Side-chain edits in a nanobody against a Zn-dependent hydrolase

The target, a Zn-dependent hydrolase of the beta-lactamase fold-like type from the Terrabacteria group, or possibly one domain of it, had the sequence: MPEIKWLGHGCFRIRGREAVILMDPVPPESGYTMARQQADIVTFSHAEDAEGPVLDQLQPGFRAVTGPGEYEIREVFITGIRTHAKSGAAEPRGYNTVYVVEFEDLVFCHLGDLDHALTEEQAESLNQIDILFIPVGGPPTLNAVQAVEVIGQLEPSVVIPMQFRTAEGDHQRETLERFLKEMGVDESEPVDRFSVKKSDLGESMRVVVLHP

The starting binder, a 125-residue nanobody, was: EVQLVESGGGLVQPGGSLRLSCAASGVNFKLAPMGWFRQAPGKGREFVATHPNSYSSRRTNYADSVKGRFTISRDNAGNSVYLQMNSLRAEDTAVYYCLFKDRFGFRGKPGSEYWGQGTQVTVSS

Predicted complex (target, then binder):
């Protein structure tokens, strides 16, 4: 079964039998320190990051996924969906790509730097998500209220919050506690890694909080 | 603690109307999909209608036996779901139950079903 580890900010590593997938490598300015990573597939929600300083943290030999489209790499099926940044948010970076990753009978969705609720059409195209990586730390991304709205639109089985304030980084972002309060759920114990298989997913939704 | 409290049942003549209410507490109501089930004497529980969470683009859904006669609706300000029942028939006689399936694990075991106490609807012939 795949193992999920959070490396900070929006960066997640999914390790399975056929591939290692790294999503949105840790930006140097986030406050997090990422050890050099080896992965088979690296996705980038912002295409310019694939040519930026994060490459110093990556071993060569990965397949880069840098935008919208459909990809099949090493038994991994990836769909990139473009979203537009809203004006008025701090530091818009042009387009954001949401990635849907089908791997080991699971559907992962990484929202990147999404900063507003989805349109009805977008929500319909993203249905049946097992595991959702969602920003909750406020501008320039979703805040807690907006995150709850997107979660209601997508109805994933597992919610993994990201881009919130931690001791390690994102020090100017909103807190995890604010998001949990808005969700109306009890405080969740952070874990170092999360492993799951499709058969372990019921009708219940879980909020899983990872340590960076 | 999750609580569902139904009201609005009673005795009504065929062709008449009733409105059932279900007040929910202990749950983030906007994220809660809600449903109505009924149980006639000597029968199992039967699906009547569902209403999606407030953020979903999914539709309300109805059992074929009630389509066009019953309408489910949601009031987020009052944390309530309603069932408007029109053109009632003798076969609609049952105890009606409000249902919440806890997909989020708000106040209990994830995946739990929470039922109200039920409200009796009797359509006299």
């Amino acid at each position: 079964m795949p193992e999920i580890k959070w490396l900070g900010h929006g960066c997640f590593r999914i390790r399975g039998r056929e591939a290692v997938i790294l999503m949105d490598p840790v930006p140097p300015e986030s406050g997090y320190t990422m050890a050099r990573q080896q992965a088979d597939i690296v996705t980038f929600s912002h295409a310019e990051d694939a040519e930026g300083p994060v490459l110093d943290q990556l071993q060569p030999g990965f397949r880069a996924v840098t935008g919208p489209g459909e990809y099949e790499i090493r038994e991994v099926f990836i769909t990139g969906i473009r979203t537009h940044a809203k004006s008025g948010a701090a530091e818009p970076r042009g387009y954001n790509t949401v990635y849907v990753v089908e791997f080991e009978d699971l559907v992962f969705c990484h929202l990147g730097d999404l900063d507003h609720a989805l349109t009805e059409e977008q929500a319909e195209s993203l249905n049946q998500i097992d595991i959702l990586f969602i920003p909750v730390g406020g501008p320039p991304t979703l805040n807690a209220v907006q995150a709850v709205e997107v979660i209601g639109q997508l109805e994933p089985s597992v919610v993994i919050p990201m881009q919130f304030r931690t001791a390690e980084g994102d020090h100017q972002r909103e807190t995890l506690e604010r998001f949990l309060k808005e969700m109306g759920v009890d405080e969740s114990e952070p874990v170092d890694r999360f492993s799951v298989k499709k058969s372990d997913l019921g009708e219940s939704m879980r909020v899983v909080v990872l340590h960076p | 603690e999750v609580q569902l409290v139904e009201s609005g049942g009673g005795l009504v003549q065929p062709g008449g109307s009733l409105r059932l209410s279900c007040a929910a507490s202990g749950v983030n109501f906007k994220l809660a999909p809600m449903g109505w089930f009924r149980q006639a004497p000597g029968k199992g529980r039967e699906f009547v209608a569902t209403h999606p969470n407030s953020y979903s683009s999914r539709r309300t859904n109805y059992a074929d036996s009630v389509k066009g006669r019953f309408t489910i609706s949601r009031d987020n300000a009052g944390n309530s779901v309603y069932l408007q029942m029109n053109s009632l028939r003798a076969e609609d006689t049952a105890v009606y139950y409000c249902l919440f399936k806890d997909r989020f694990g708000f106040r209990g075991k994830p995946g739990s079903e929470y039922w109200g106490q039920g409200t009796q609807v009797t359509v006299s012939s």

Numbering is sequential along each chain and follows no antibody scheme. The target site comprised a helical stretch bearing V148, E149, I151 and G152, the nearby acidic E155, a helix end and loop from E182 to D186, and a segment from E203 to R206. The binder's CDR1 initially lay by target V148, E182 and M183, its CDR2 around target G152, and its CDR3 by target M183 and M205. All structures and changes in binding described here were computed, not measured. Each step edited the incumbent, meaning the best design up to that point.

Step 1. The edit was F to K at position 104, in CDR3, where the ring had rested against target I151, M183 and M205. The variant was predicted to bind far less tightly than the incumbent and was discarded. No reliable binding pose emerged, probably because a charged amine was costly to bury among nonpolar side chains.

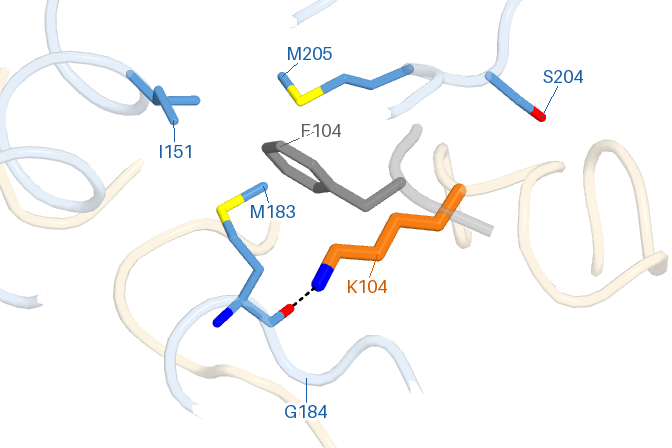
F to K at position 104 near target I151, M183 and M205, with the old side chain gray, the new one orange and target residues blue. The close-ups each come from a single predicted structure, whose polar contacts are dashed; some don't hold up in repeat predictions, and the text doesn't count them.

Step 2. The edit was Y to S at position 55, in CDR2, where tyrosine had covered target V148, E149 and G152. Built into the incumbent, it greatly loosened modelled binding and was dropped. The binder could not be placed with confidence, suggesting that the helix needed a broad side chain over the surface left open by its glycine.

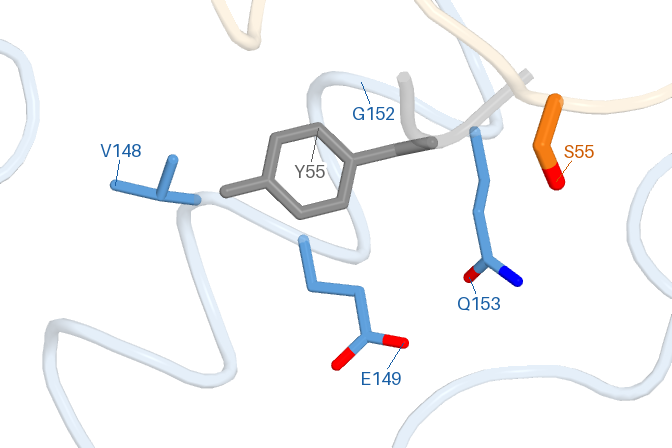
Y to S at position 55, overlaid on the earlier pose, with target V148, E149 and G152.

Step 3. The edits were F to L at position 104 and G to E at position 105. F104 had contacted target I151, M183 and M205, while G105 had only grazed M205. The pair was predicted to bind better and became the incumbent. L104 still met both methionines, and E105 lay against target S204 and R206, with a backbone hydrogen bond to M205 and a salt bridge to R206. Binder R59 replaced R58 in pairing with target E155, binder R107 paired with target E187, and binder S57 and K101 lost packing contacts. Charge pairing beside a preserved hydrophobic contact may have helped, but neither edit was tested alone.

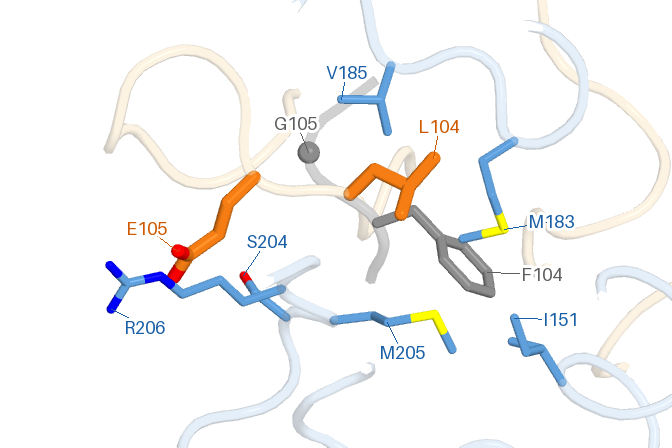
F to L at position 104 and G to E at position 105, with target M183, M205 and R206.

Step 4. The edits were N to H at position 28, in CDR1, and N to F at position 53, in CDR2. N28 had hydrogen-bonded to the target M183 backbone; N53 had sat against target G152, hydrogen-bonding to its backbone and to E155. Once both were introduced, the computed interaction weakened sharply, and the incumbent stood. No credible pose remained. Phenylalanine's inability to replace those hydrogen bonds was a possible cause, though the histidine may have contributed.

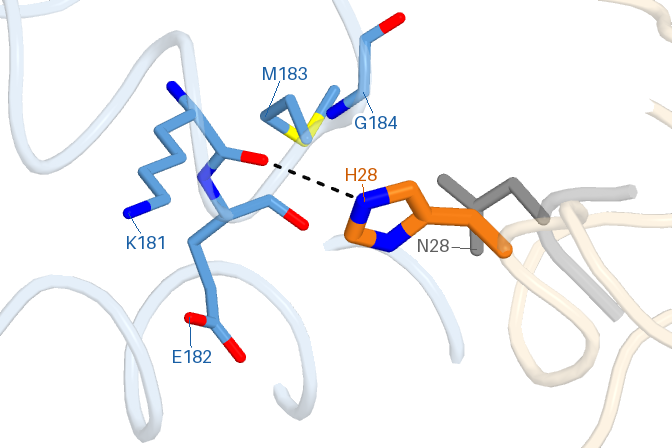
N to H at position 28, with target E182, M183 and G184.

Step 5. The edit was N to I at position 53, replacing the amide bonded to target G152 and E155. With it in place, the binder was expected to bind much worse, and the edit was rejected. The pose was unresolved. Isoleucine is close to asparagine in size, so lost polarity or its branched shape was the likely problem.

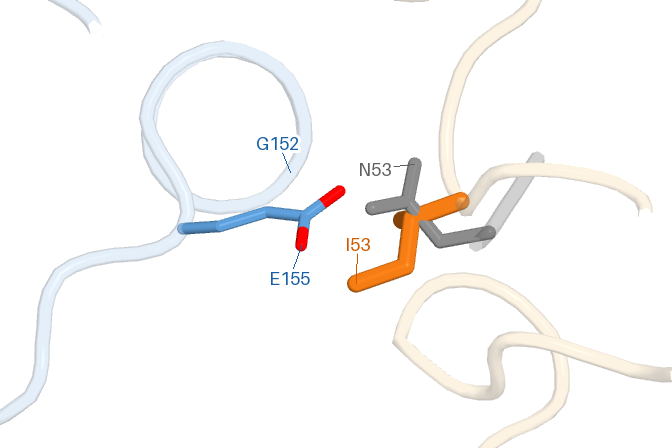
N to I at position 53, with target G152 and E155.

Step 6. The edits were N to K at position 53, which had engaged target G152 and E155, and E to Q at position 105, which had engaged target S204, M205 and R206. Introducing them lowered predicted binding severely, and neither was kept. No dependable pose was found. Lysine may have been too long for the asparagine's place, and glutamine could form no salt bridge, but these effects were not separated.

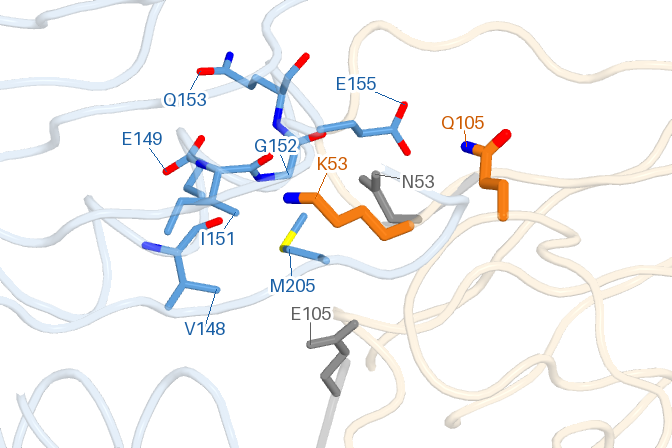
N to K at position 53 and E to Q at position 105, overlaid on the earlier pose, with target G152, E155 and M205.

Step 7. The edit was F to R at position 106, in CDR3, where the ring had lain against target D186. This variant bound more tightly in the prediction and became the incumbent. R106 hydrogen-bonded to the target G184 backbone; binder R103 gained a salt bridge to target E155, and binder N28 lost its bond to target M183. A positively charged hydrogen-bond donor plausibly suited this acidic loop better than a nonpolar ring.

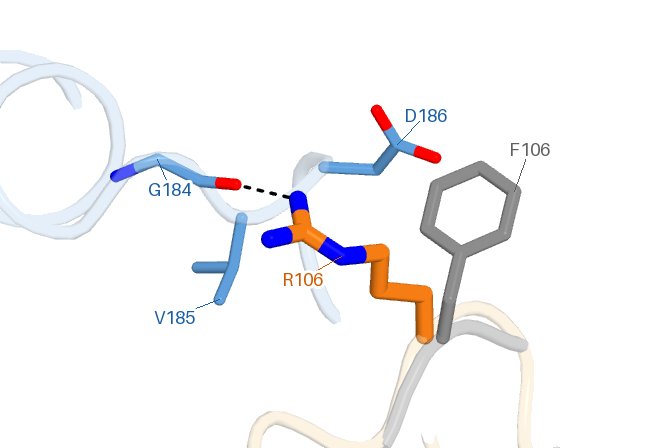
F to R at position 106, with target G184, V185 and D186.

Step 8. The edits were P to A at position 52, Y to L at position 55 and P to Q at position 110. The prolines had brushed target E155 and S204, respectively, and Y55 had covered target V148, E149 and G152. Together the edits loosened modelled binding greatly and were discarded. A52 and Q110 remained marginal contacts, L55 reached only target E149, and binder K30 gained a salt bridge to target E182. Reduced coverage of the helix would agree with step 2, although removing prolines might also have relaxed the loops.

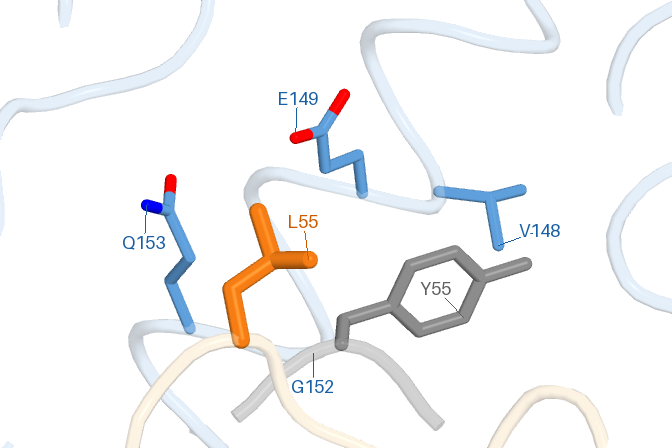
Y to L at position 55, with target V148, E149 and G152.

Step 9. The edit was N to Q at position 53, lengthening the side chain that met target G152 and E155. Relative to the incumbent, the variant was predicted to bind worse and was dropped. Q53 retained the same contacts, but its neighbors shifted. Binder L31 left target I151, binder R58 exchanged target E124 and Q153 for E155, and binder N28 bonded to the target E182 and M183 backbones. The extra methylene apparently preserved the hydrogen bonds at some cost to the surrounding fit.

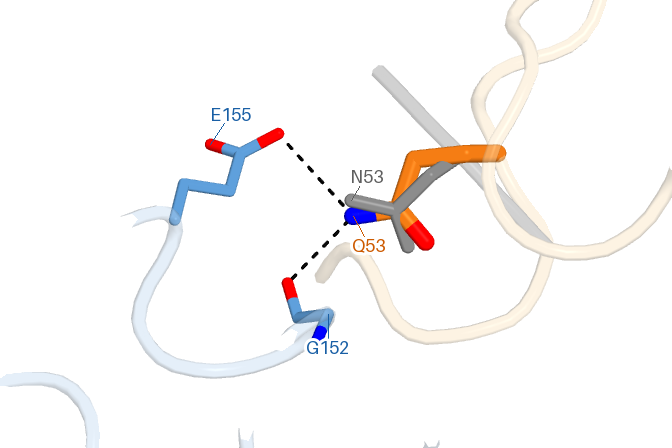
N to Q at position 53, with target G152 and E155.

Step 10. The edits were L to N at position 104 and E to S at position 105. L104 had nestled among target M183, V185 and M205, while E105 had bonded to the M205 backbone and paired with target R206. After these edits, the computed interaction weakened greatly, and the incumbent stayed. No trustworthy pose resulted, perhaps because a hydrophobic contact and a charge pair were removed together.

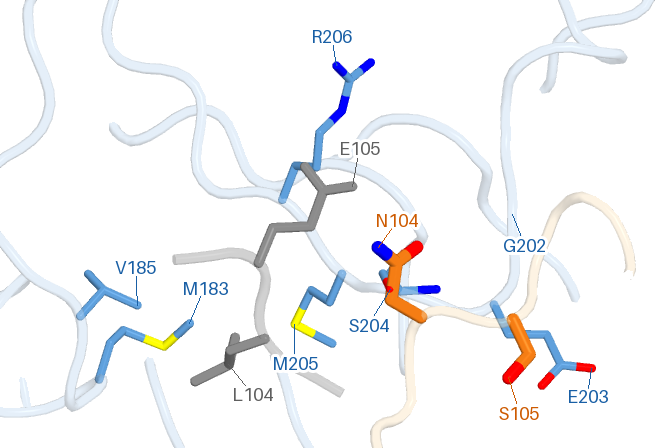
L to N at position 104 and E to S at position 105, overlaid on the earlier pose, with target M183, V185, M205 and R206.

Step 11. The edit was R to G at position 107, which had formed a salt bridge with target D186. With glycine in place, expected binding was about the same, and the incumbent was retained. G107 made no lasting contact, and the salt bridge from binder E105 to target R206 also disappeared. Both bridges may have contributed little, as is common when water competes for charged groups.

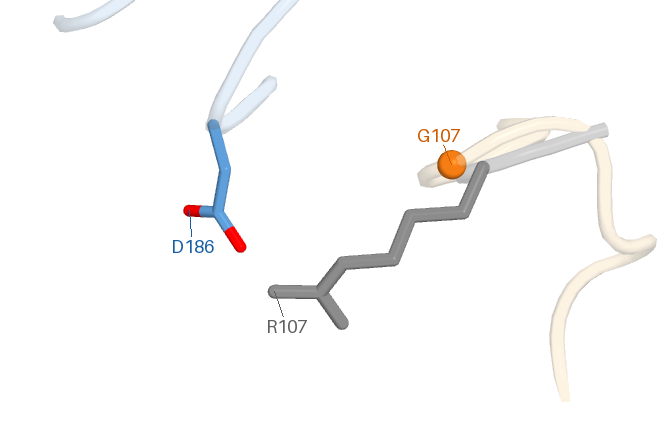
R to G at position 107, with target D186.

Step 12. The edit was L to S at position 104, which had contacted target M183, V185 and M205. Introducing it lowered predicted binding steeply, and leucine was kept. The complex had no convincing pose. Together with step 1, this implied that the methionine-rich patch required a sizeable nonpolar partner.

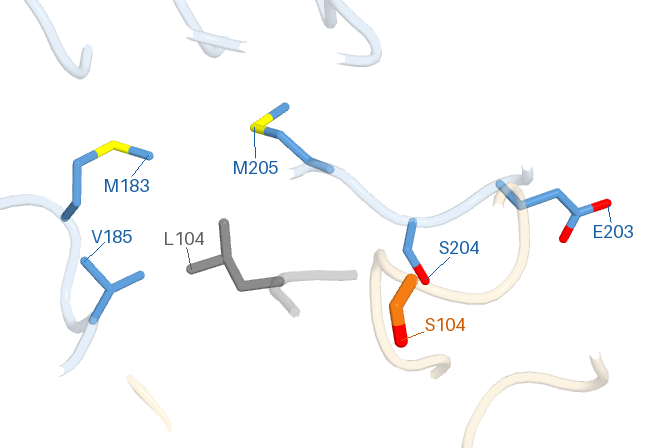
L to S at position 104, overlaid on the earlier pose, with target M183, V185 and M205.

Step 13. The edit was R to T at position 59, in CDR2, which had lain against target E155 in a salt bridge. The variant was predicted to bind about as tightly as the incumbent and was not adopted. T59 had no persistent contact, but among several rearrangements, binder R58 left target E124 and Q153 to pair with E155. The neighboring arginine probably compensated.

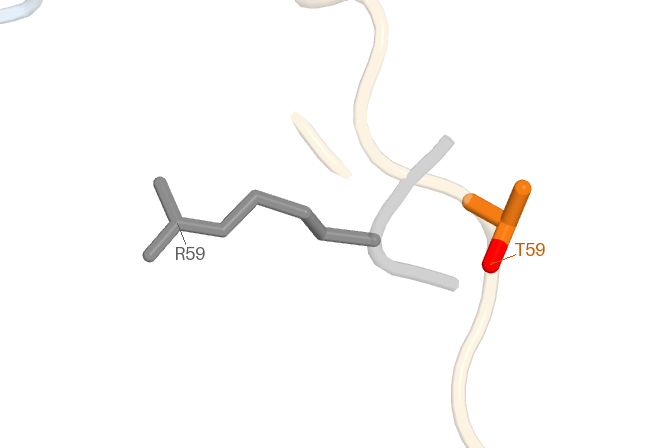
R to T at position 59, with the old binder overlaid on the new pose and no target residue near enough to draw.

Step 14. The edits were K to G at position 30, A to S at position 32 and S to Y at position 112, none of which had steadily touched the target. Added to the incumbent, they tightened modelled binding and were carried forward. The new residues made no steady contact either, although binder R103 gained packing against target M205. The contacts did not clearly explain the gain; an indirect effect on loop shape was possible.

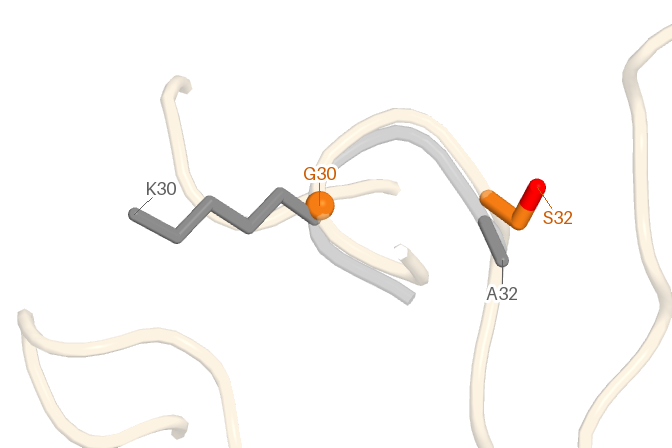
K to G at position 30 and A to S at position 32, with no target residue near enough to draw.

Step 15. The edits were N to Y at position 28, Y to V at position 55 and R to K at position 58. N28 had touched target G184, Y55 target V148, E149 and G152, and R58 target E124. The combination was predicted to bind worse than the incumbent and was rejected. Y28 only skimmed the target, V55 kept just target G152, and K58 made no stable contact. Poorer helix coverage was again a plausible, though not isolated, cause.

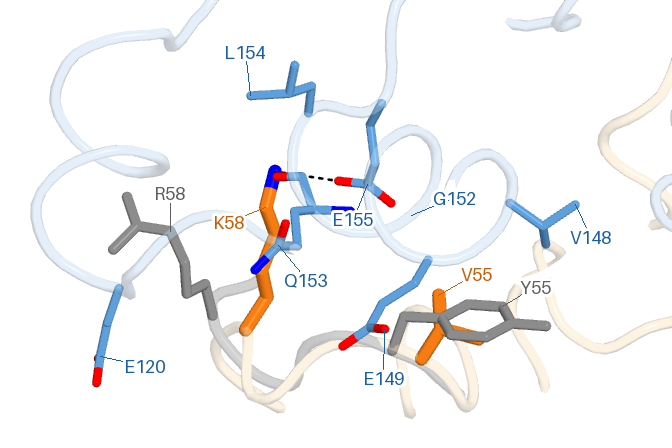
Y to V at position 55 and R to K at position 58, with target V148, E149, G152 and E155.

Step 16. The edit was N to R at position 53, the hydrogen-bonding partner of target G152 and E155. Once arginine was introduced, the computed interaction became far weaker, and asparagine stayed. No pose could be assigned reliably. Fit against the helix backbone seemingly mattered more than a charge complementary to target E155.

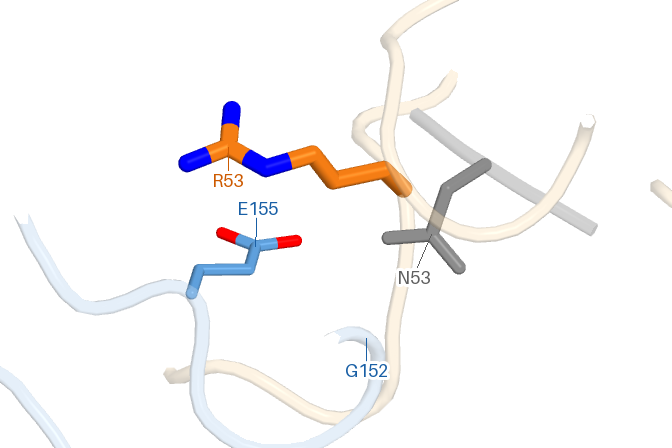
N to R at position 53, with target G152 and E155.

Step 17. The edit was R to F at position 106, restoring the original residue where arginine had bonded to the target G184 backbone. With phenylalanine in place, the binder was expected to bind worse, and the incumbent stood. F106 only grazed target D186 and E187; binder R107 lost its bridge to D186, while binder E105 gained contact with target S204. This reversal supported the interpretation of step 7.

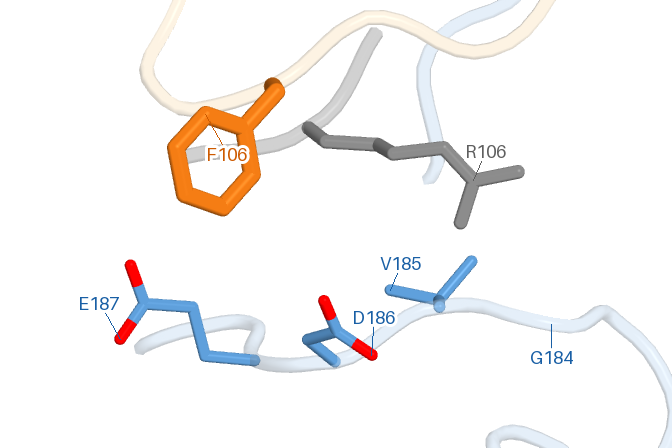
R to F at position 106, with target G184, D186 and E187.

The best design combined the edits of steps 3, 7 and 14. It was predicted to bind far better than the starting design, with moderate confidence in its modelled interface. Its sequence was: EVQLVESGGGLVQPGGSLRLSCAASGVNFGLSPMGWFRQAPGKGREFVATHPNSYSSRRTNYADSVKGRFTISRDNAGNSVYLQMNSLRAEDTAVYYCLFKDRLERRGKPGYEYWGQGTQVTVSS

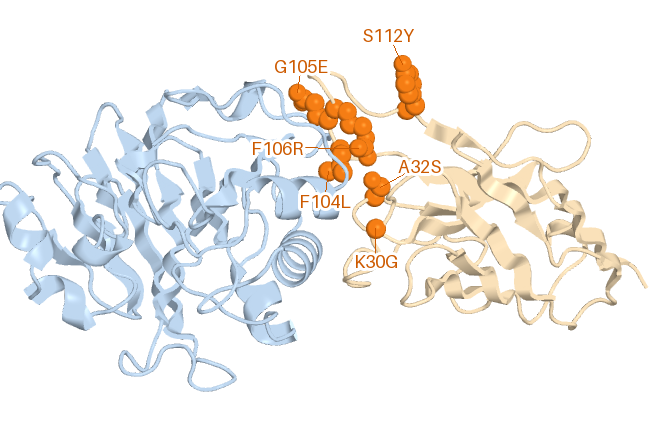
The final complex, with the target pale blue, the binder pale orange and side chains differing from the start as orange spheres.

The predictions favored an interface carried by binder positions 53, 55 and 104. Position 53 needed asparagine's short amide against target G152 and E155; glutamine was worse, and every variant with a hydrophobic or basic residue there was far worse. Position 55 did best with tyrosine's broad ring across the helix. Position 104 needed a hydrophobic side chain, such as leucine, against target M183 and M205.

Around this core, the predictions favored arginine over phenylalanine at position 106. The best design also bonded to the target M205 backbone through binder R103 and E105, although glutamate's separate contribution was not established and its salt bridge to target R206 was absent from the final model. The arginines at positions 59 and 107 were individually dispensable. The edits to avoid were replacing N53, shrinking Y55, and placing a polar or charged side chain at position 104.